Designing a minibinder against a Dyadobacter YcfA family protein

The target, a YcfA family protein from Dyadobacter or possibly one domain of it, has the sequence: MTQIKKLLAWFHSKPKDLVWRELILILKFYGYEELPPGKTGGSRIKFADHEKRIISLHKPHPTPIVKSYVIDQIITTLKENGKIKND

The starting design is a 72-residue minibinder: SMLRRFVNLLFEIVVDRVKSREDKRRVRELANDPEFVALMERRVEKAAESPLTFSGAVKLFMSWTMDEINSQ

Folding the sequences together gives this model.
């Protein structure tokens, strides 16, 4: 039990070198699947959990590095949606 | 188990980071080897006793996996 809390703390460290494909894998770990592109052609990529709650993101460019404020927003959403324990 | 799921996440990140098709295949074979998976679970638990960033955990896991591939 205690060791699993420590493992989850590694994720919450807000990695500075996280790339887009790794973020997709992390979202999948928390139960989010990428949705197909909408017919409207928006630039956002959307992910949904089993309760149809949405995370909507812009793919980073020109580099694949995910900005820190995006990671902060995702962590906040994961806490609100009960995927991560609130502190 | 949450540990097994976390170890599987780390394997997927390593597959994404290695460049050659051959190295990706070898990492996937290791991820399906129950003795290697159990070893990685023990190593991750041991490493979690010390403070690590997510990037640090990925680098350790990558190093352990590539050491195994290079020893074959």
């Amino acid at each position: 039990m205690t060791q699993i809390k420590k493992l989850l703390a590694w994720f919450h460290s807000k990695p500075k070198d996280l790339v887009w494909r790794e973020l997709i894998l992390i979202l999948k770990f928390y139960g989010y699947e990428e949705l197909p592109p909408g017919k409207t052609g928006g630039s956002r990529i959307k992910f949904a959990d089993h309760e149809k709650r949405i995370i909507s993101l812009h793919k980073p460019h020109p580099t694949p590095i995910v900005k820190s404020y995006v990671i902060d927003q995702i962590i906040t959403t994961l806490k609100e949606n009960g995927k991560i324990k609130n502190d | 188990s949450m540990l097994r799921r976390f170890v599987n996440l780390l394997f997927e990140i390593v597959v994404d980071r290695v460049k050659s098709r051959e190295d990706k295949r070898r990492v996937r074979e290791l991820a399906n080897d129950p003795e290697f998976v159990a070893l990685m679970e023990r190593r991750v638990e041991k490493a979690a006793e010390s403070p690590l960033t997510f990037s640090g955990a990925v680098k350790l896991f990558m190093s352990w996996t590539m050491d195994e591939i290079n020893s074959q």

The site is largely helical. It offers the target's nonpolar Ile4, Leu7, Trp10, Leu25, Ile26 and Phe29, with charged Arg21 and Glu22 alongside. The binder lays helix 1 across this surface, while helix 3, helix 4 and the loop between them gather around the target's Trp10. Every structure and binding effect described here is computed, not measured. Each design mutates the best binder so far, called the template, and is compared with it.

Design 1 is Met2→Glu, in helix 1, where the methionine rests against the target's Ile4 and Phe29. The mutation is predicted to render the binder less potent, and the template stays. No reliable complex emerges, probably because a charged carboxylate is a poor partner for two nonpolar side chains.

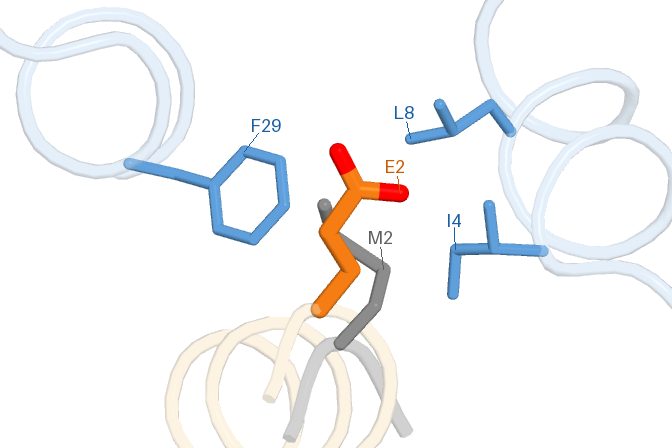
Met2→Glu near the target's Ile4, Leu8 and Phe29, with the old side chain gray, the new one orange and target residues blue. These views use one predicted model apiece and draw its polar contacts as dashes; the text counts only contacts that most of the models share.

Design 2 is Arg5→Met + Phe54→His. Arg5 lies against the target's Phe29 and hydrogen-bonds to its backbone. Phe54, in helix 4, contacts the target's Trp10, Phe11, Pro15 and Ile26, with backbone hydrogen bonds to Trp10 and Ser13. Under this pair, predicted affinity moves downward, so neither is kept. The binder's placement becomes uncertain. Methionine cannot donate arginine's hydrogen bond, and histidine is smaller and more polar than phenylalanine; either could be responsible.

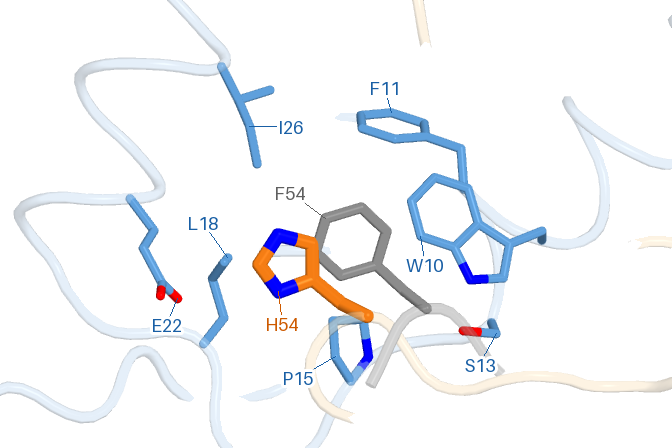
Phe54→His with the target's Trp10, Phe11, Pro15 and Ile26.

Design 3 is Ala48→Pro + Phe54→Tyr. Ala48, in the loop, touches the target's Leu7 and Trp10, and Phe54 also leans on Trp10. Calculations indicate that the pair favors complex formation, and it becomes the template. The binder shifts, and Pro48 has no steady partner. Tyr54 meets the target's Trp10, Pro15 and Leu18 and hydrogen-bonds to Glu22, while Leu3 and Phe6 reach the target's Gln3. Tyrosine adds a hydroxyl to the ring and proline may stiffen the loop, but their contributions cannot be separated.

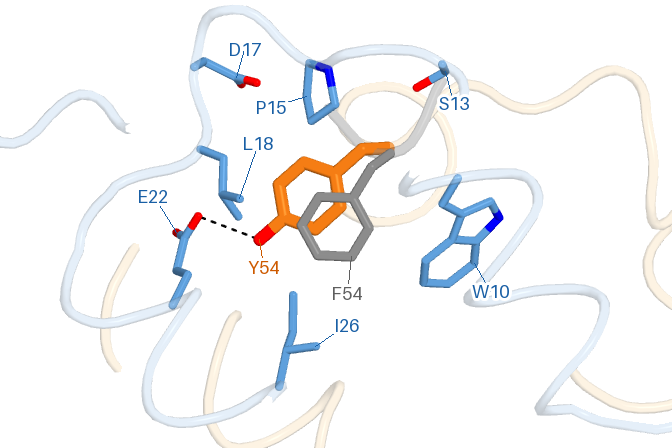
Phe54→Tyr with the target's Trp10, Pro15, Leu18 and Glu22.

Design 4 is Arg17→Asn + Tyr54→Ser. Arg17, in helix 1, forms salt bridges with the target's Asp17 and Glu22, and Tyr54 holds the contacts just described. The predicted effect on binding is strongly negative, and the template stands. No dependable binding mode remains, plausibly because a complementary charge and a large packing surface disappear together.

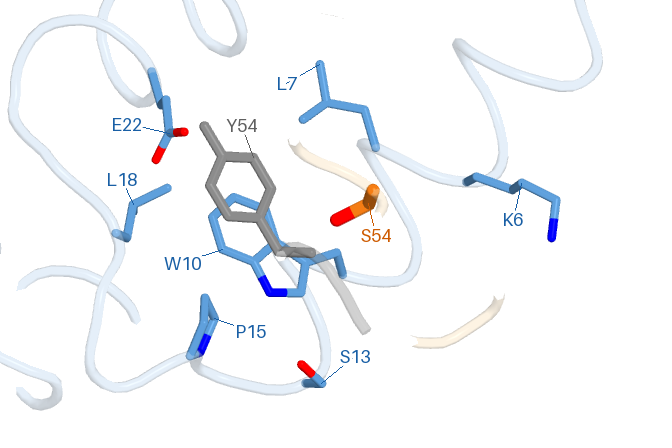
Tyr54→Ser with the target's Trp10, Pro15, Leu18 and Glu22.

Design 5 is Val27→Ile, at a helix 2 position with no lasting target contact. What this does to modelled binding is strengthen it, so Ile27 joins the template. Isoleucine stays away from the target too, and the contacts do not explain the gain. Better packing within the binder is one possibility.

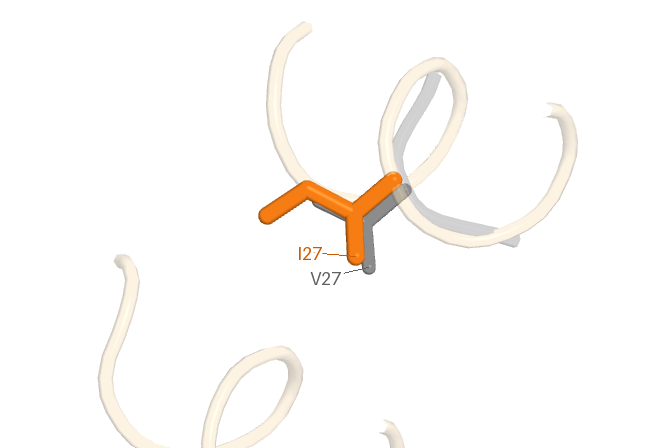
Val27→Ile, with no target residue near enough to draw.

Design 6 is Lys46→Glu + Tyr54→Ile. Lys46, in helix 3, only grazes the target's Lys6. Tyr54 lies against the target's Trp10, Pro15, Leu18 and Glu22, with hydrogen bonds to Ser13 and Glu22. This variant shows much poorer predicted binding and is dropped. It has no well-defined position on the target. Losing the ring seems the likelier cause, though the charge reversal could contribute.

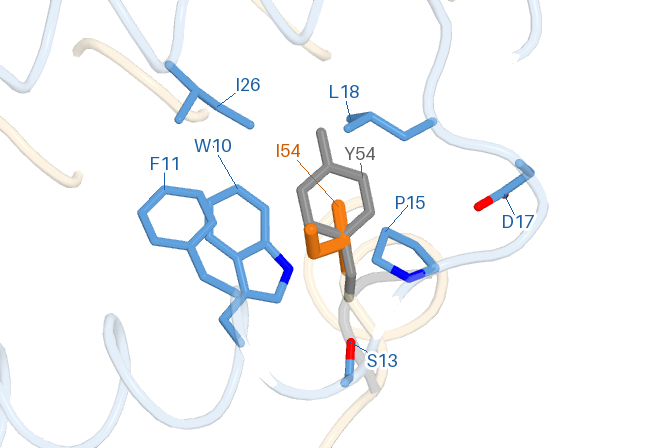
Tyr54→Ile with the target's Trp10, Pro15 and Leu18.

Design 7 is Asp16→Val, in helix 1, where the aspartate makes a salt bridge with the target's Arg21. The mutation renders the binder more potent in the prediction and is carried forward. Val16 nestles against the target's Arg21 and Glu22, and Arg17 takes over from Tyr54 in packing against Glu22. Charged side chains have nonpolar stems, and covering them may be worth more than an exposed salt bridge. Removing an acid near the target's Glu22 may also help.

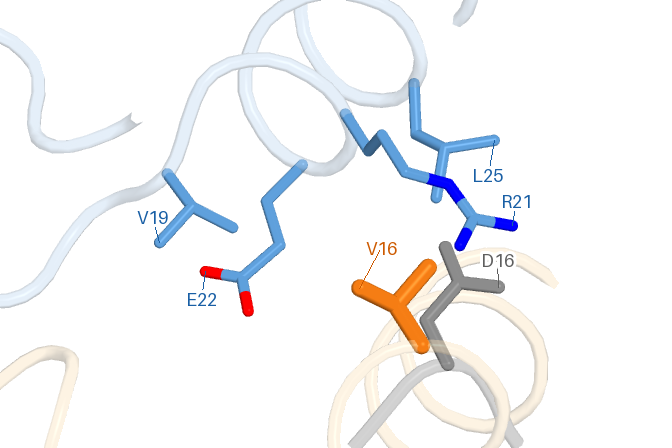
Asp16→Val with the target's Arg21, Glu22 and Leu25.

Design 8 is Asn8→Lys + Met62→Arg, in helices 1 and 4, where neither residue steadily touches the target. Under these mutations, computed affinity hardly moves, and the template is retained. The new side chains also lack partners, so their positive charge presumably has little to act on.

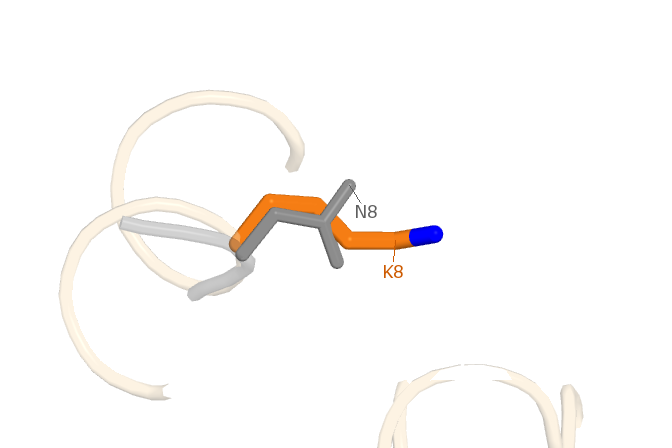
Asn8→Lys, with no target residue within drawing range.

Design 9 is Leu9→Phe, in the middle of helix 1, where leucine sits against the target's Leu25, Ile26 and Phe29. Calculations indicate that it disfavors complex formation, so the template keeps leucine. Yet Phe9 retains those partners and adds the target's Leu7, and Ile13 reaches the target's Leu25. The contacts do not account for the loss; the larger ring may fit awkwardly in this binding orientation.

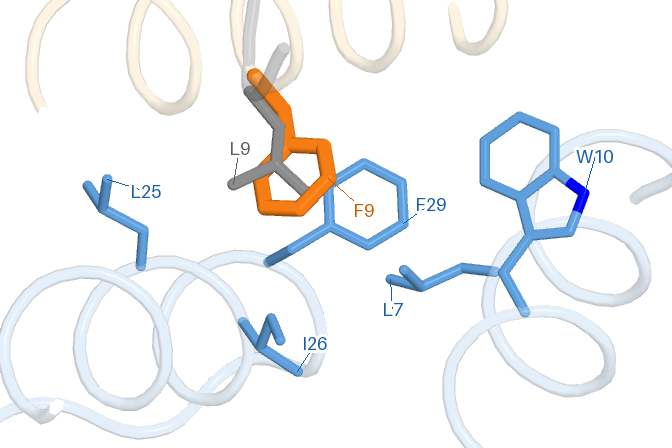
Leu9→Phe with the target's Leu7, Leu25, Ile26 and Phe29.

Design 10 is the binder's Arg21→Pro, in helix 2, away from the interface. The predicted effect on binding is essentially neutral, and it is not adopted. Proline finds no target partner either. It often disrupts helices, but may be tolerated here because the position is near the start of one.

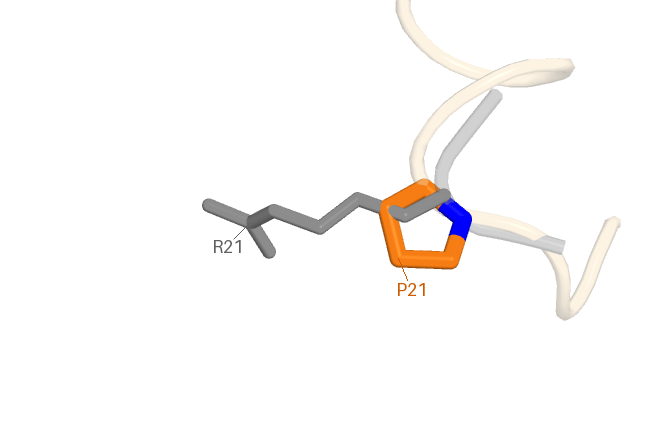
The binder's Arg21→Pro, with no target residue close enough to show.

Design 11 is Leu9→Phe + Ala57→Leu. Leu9 still contacts the target's Leu25, Ile26 and Phe29, and Ala57, in helix 4, just brushes the target's Trp10. What the pair does to predicted binding is strengthen it, making this the template. Phe9 has the same partners as in design 9, and Leu57 lightly touches the target's Gln3 and Lys6. The binder shifts: Glu12 gains a salt bridge to the target's Lys28, Ile13 reaches Leu25 and Val44 reaches Gln3, while the target's Glu22, Asp17 and Ser13 lose contact with Val16, Arg17 and Thr53, respectively. Since Phe9 alone scored lower, Leu57 makes the difference, perhaps by promoting an orientation that accommodates the ring. Whether Leu57 would help alone is untested.

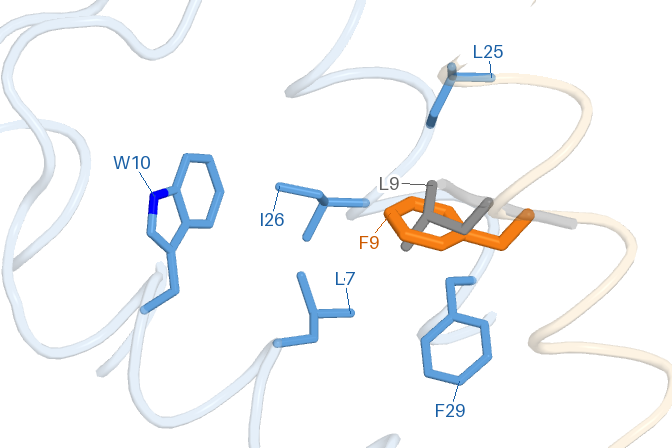
Leu9→Phe with the target's Leu7, Trp10, Leu25, Ile26 and Phe29.

Design 12 is Arg17→Leu + Tyr54→Val. Arg17 pairs with the target's Glu22, and Tyr54 now lies against the target's Lys6, Leu7 and Trp10. The variant shows far poorer computed binding and is set aside. No trustworthy complex forms in the model. As in design 4, the salt bridge and the ring go together, so the blame cannot be divided.

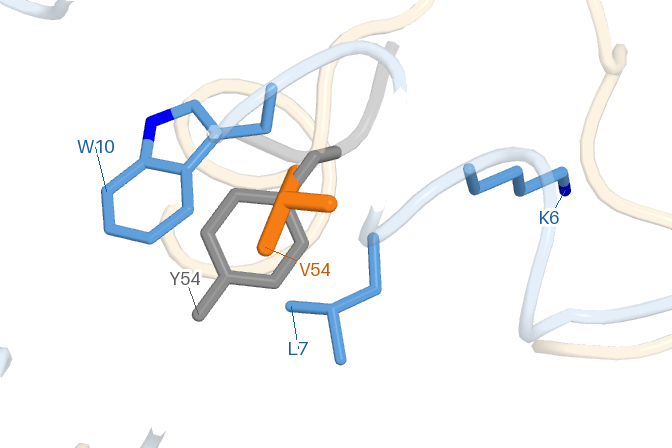
Tyr54→Val with the target's Lys6, Leu7 and Trp10.

Design 13 is Met2→Phe + Glu49→Ala. Met2 spans the target's Ile4 and Phe29, while Glu49, in the loop, touches the target's Thr2 and has a backbone hydrogen bond with Lys6. The pair is predicted to render the binder much less potent, leaving the template in place. Phe2 keeps only Ile4, and Ala49 only Thr2. Phe6 also loses the target's Ile4 and Phe29, and the salt bridge from Glu12 breaks. A rigid ring may lever helix 1 away, although the loop mutation could share responsibility.

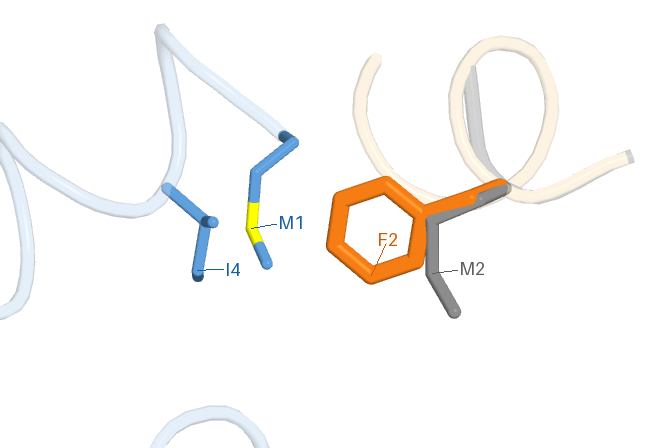
Met2→Phe with the target's Met1 and Ile4, the old binder superimposed on the new pose.

Design 14 is Phe6→Ala + Val16→Leu, both in helix 1. Phe6 fits among the target's Gln3, Ile4, Leu7 and Phe29, and Val16 touches the target's Arg21. Under this pair, predicted affinity moves sharply downward, and both are discarded. The binder cannot be placed with confidence. Alanine probably leaves a cavity where the ring was, but the role of Leu16 is unresolved.

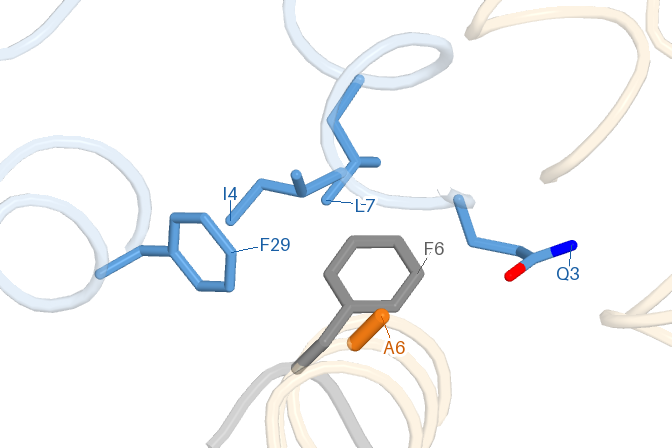
Phe6→Ala with the target's Gln3, Ile4, Leu7 and Phe29.

Design 15 is Phe9→Tyr + Ile13→Glu. Phe9 is surrounded by the target's Leu7, Leu25, Ile26 and Phe29, and Ile13 rests on the target's Glu22 and Leu25. Calculations indicate that the pair strongly disfavors complex formation, so the template holds. The model settles on no clear arrangement. A hydroxyl in a nonpolar pocket and an acid beside the target's Glu22 are both plausible causes.

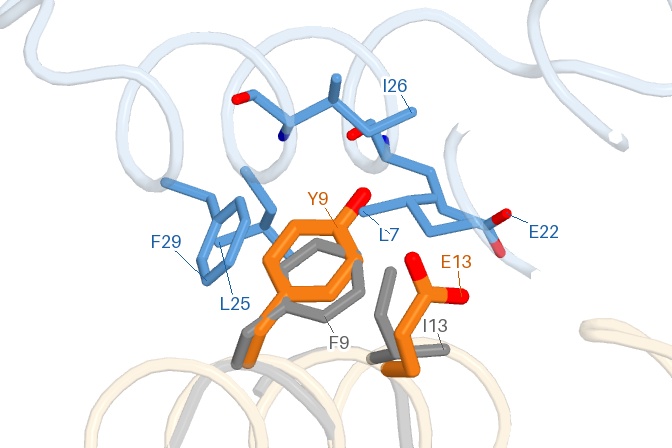
Phe9→Tyr + Ile13→Glu, overlaid on the template's pose, with the target's Leu7, Glu22, Leu25, Ile26 and Phe29.

Design 16 is Tyr54→Glu, replacing the ring that covers the target's Lys6, Leu7 and Trp10. The predicted effect on binding is severely negative, and tyrosine stays. No credible complex is found, despite the nearby lysine that might pair with an acid. This lone mutation shows that the position matters in itself, probably because the patch needs a broad, mostly nonpolar side chain.

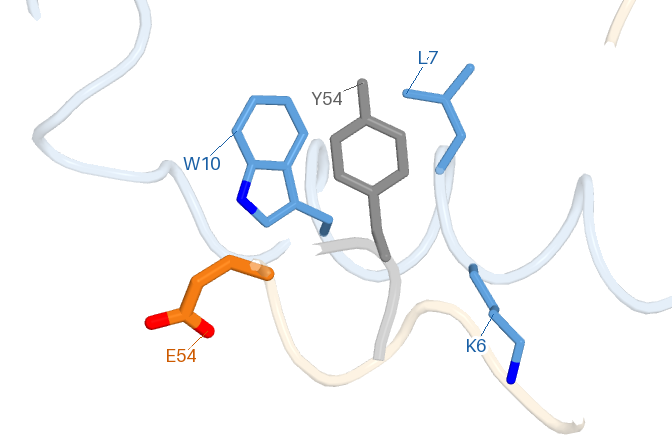
Tyr54→Glu, overlaid on the template's pose, with the target's Lys6, Leu7 and Trp10.

Design 17 is Phe6→Ile, where the ring contacts the target's Gln3, Ile4, Leu7 and Phe29. What this does to modelled binding is weaken it greatly, and it is not kept. Ile6 loses Ile4 and the binder shifts. New contacts form with the target's Lys6, Trp10 and Pro15, but Met2 leaves the target's Phe29, Phe9 leaves Leu7, and Glu12 parts from Lys28. Nonpolar character alone seems insufficient without the ring's size and flat shape.

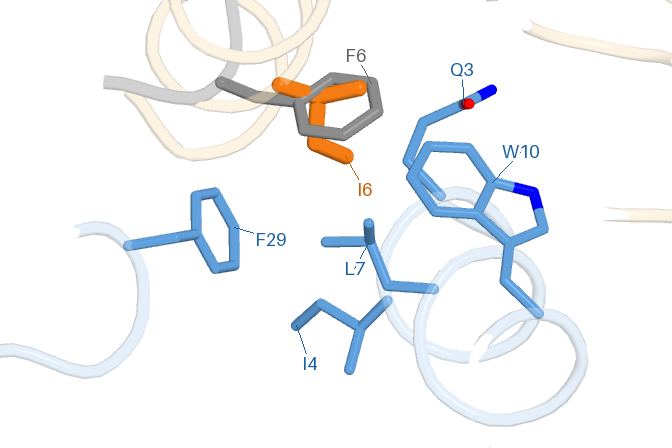
Phe6→Ile with the target's Gln3, Ile4, Leu7, Trp10 and Phe29.

Design 18 is Met2→Phe alone, at the position spanning the target's Ile4 and Phe29. The variant shows much poorer predicted binding, so methionine remains. No reliable placement emerges, and this mutation could by itself account for the decline in design 13. With both glutamate and phenylalanine faring worse, the spot appears to suit a flexible nonpolar chain.

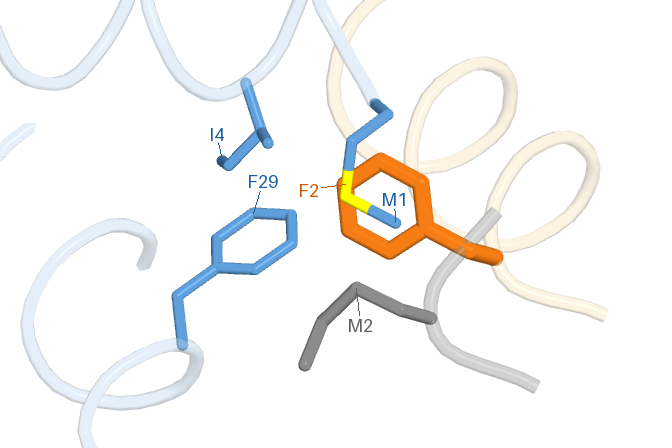
Met2→Phe with the target's Met1, Ile4 and Phe29.

The best binder overall is design 11, carrying Leu9→Phe + Asp16→Val + Val27→Ile + Ala48→Pro + Phe54→Tyr + Ala57→Leu. It is predicted to bind far better than the start, with a confidently modelled interface.

Its sequence is: SMLRRFVNFLFEIVVVRVKSREDKRRIRELANDPEFVALMERRVEKAPESPLTYSGLVKLFMSWTMDEINSQ

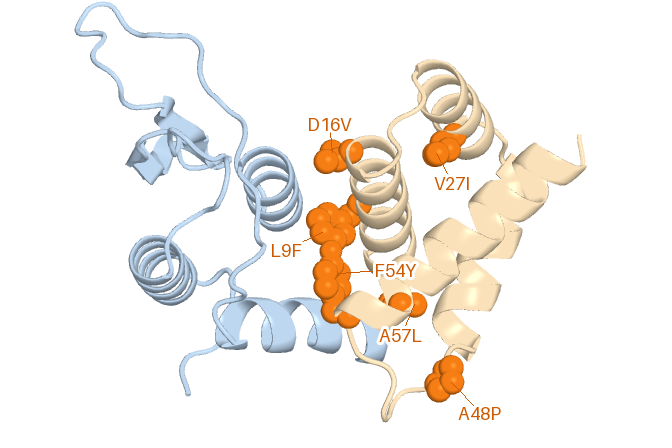
The whole final complex, with the target pale blue, the binder pale orange and side chains that differ from the start as orange spheres.

The predictions favor a binder whose helix 1 closely fits the target's Ile4, Leu7, Leu25, Ile26 and Phe29. That means flexible methionine at position 2, phenylalanine at 6, and phenylalanine at 9 only when accompanied by Leu57. They also favor tyrosine at 54, over the target's Lys6, Leu7 and Trp10, valine rather than aspartate at 16, beside the target's Arg21, and isoleucine at 27, outside the interface.

Around this core, Arg5 hydrogen-bonds to the backbone of the target's Phe29, Glu12 pairs with Lys28, and Ile13 and Arg17 meet Glu22. The binder's Val44 and the loop containing Pro48 make backbone hydrogen bonds with the target's Gln3 and Lys6. These features seem worth preserving, though none was tested alone.

The predictions argue against acids on the nonpolar patches, a bulky ring at position 2, and smaller side chains at 6 or 54. Extra contacts alone do not guarantee better predicted binding, so each side chain is best judged together with the orientation of the whole binder.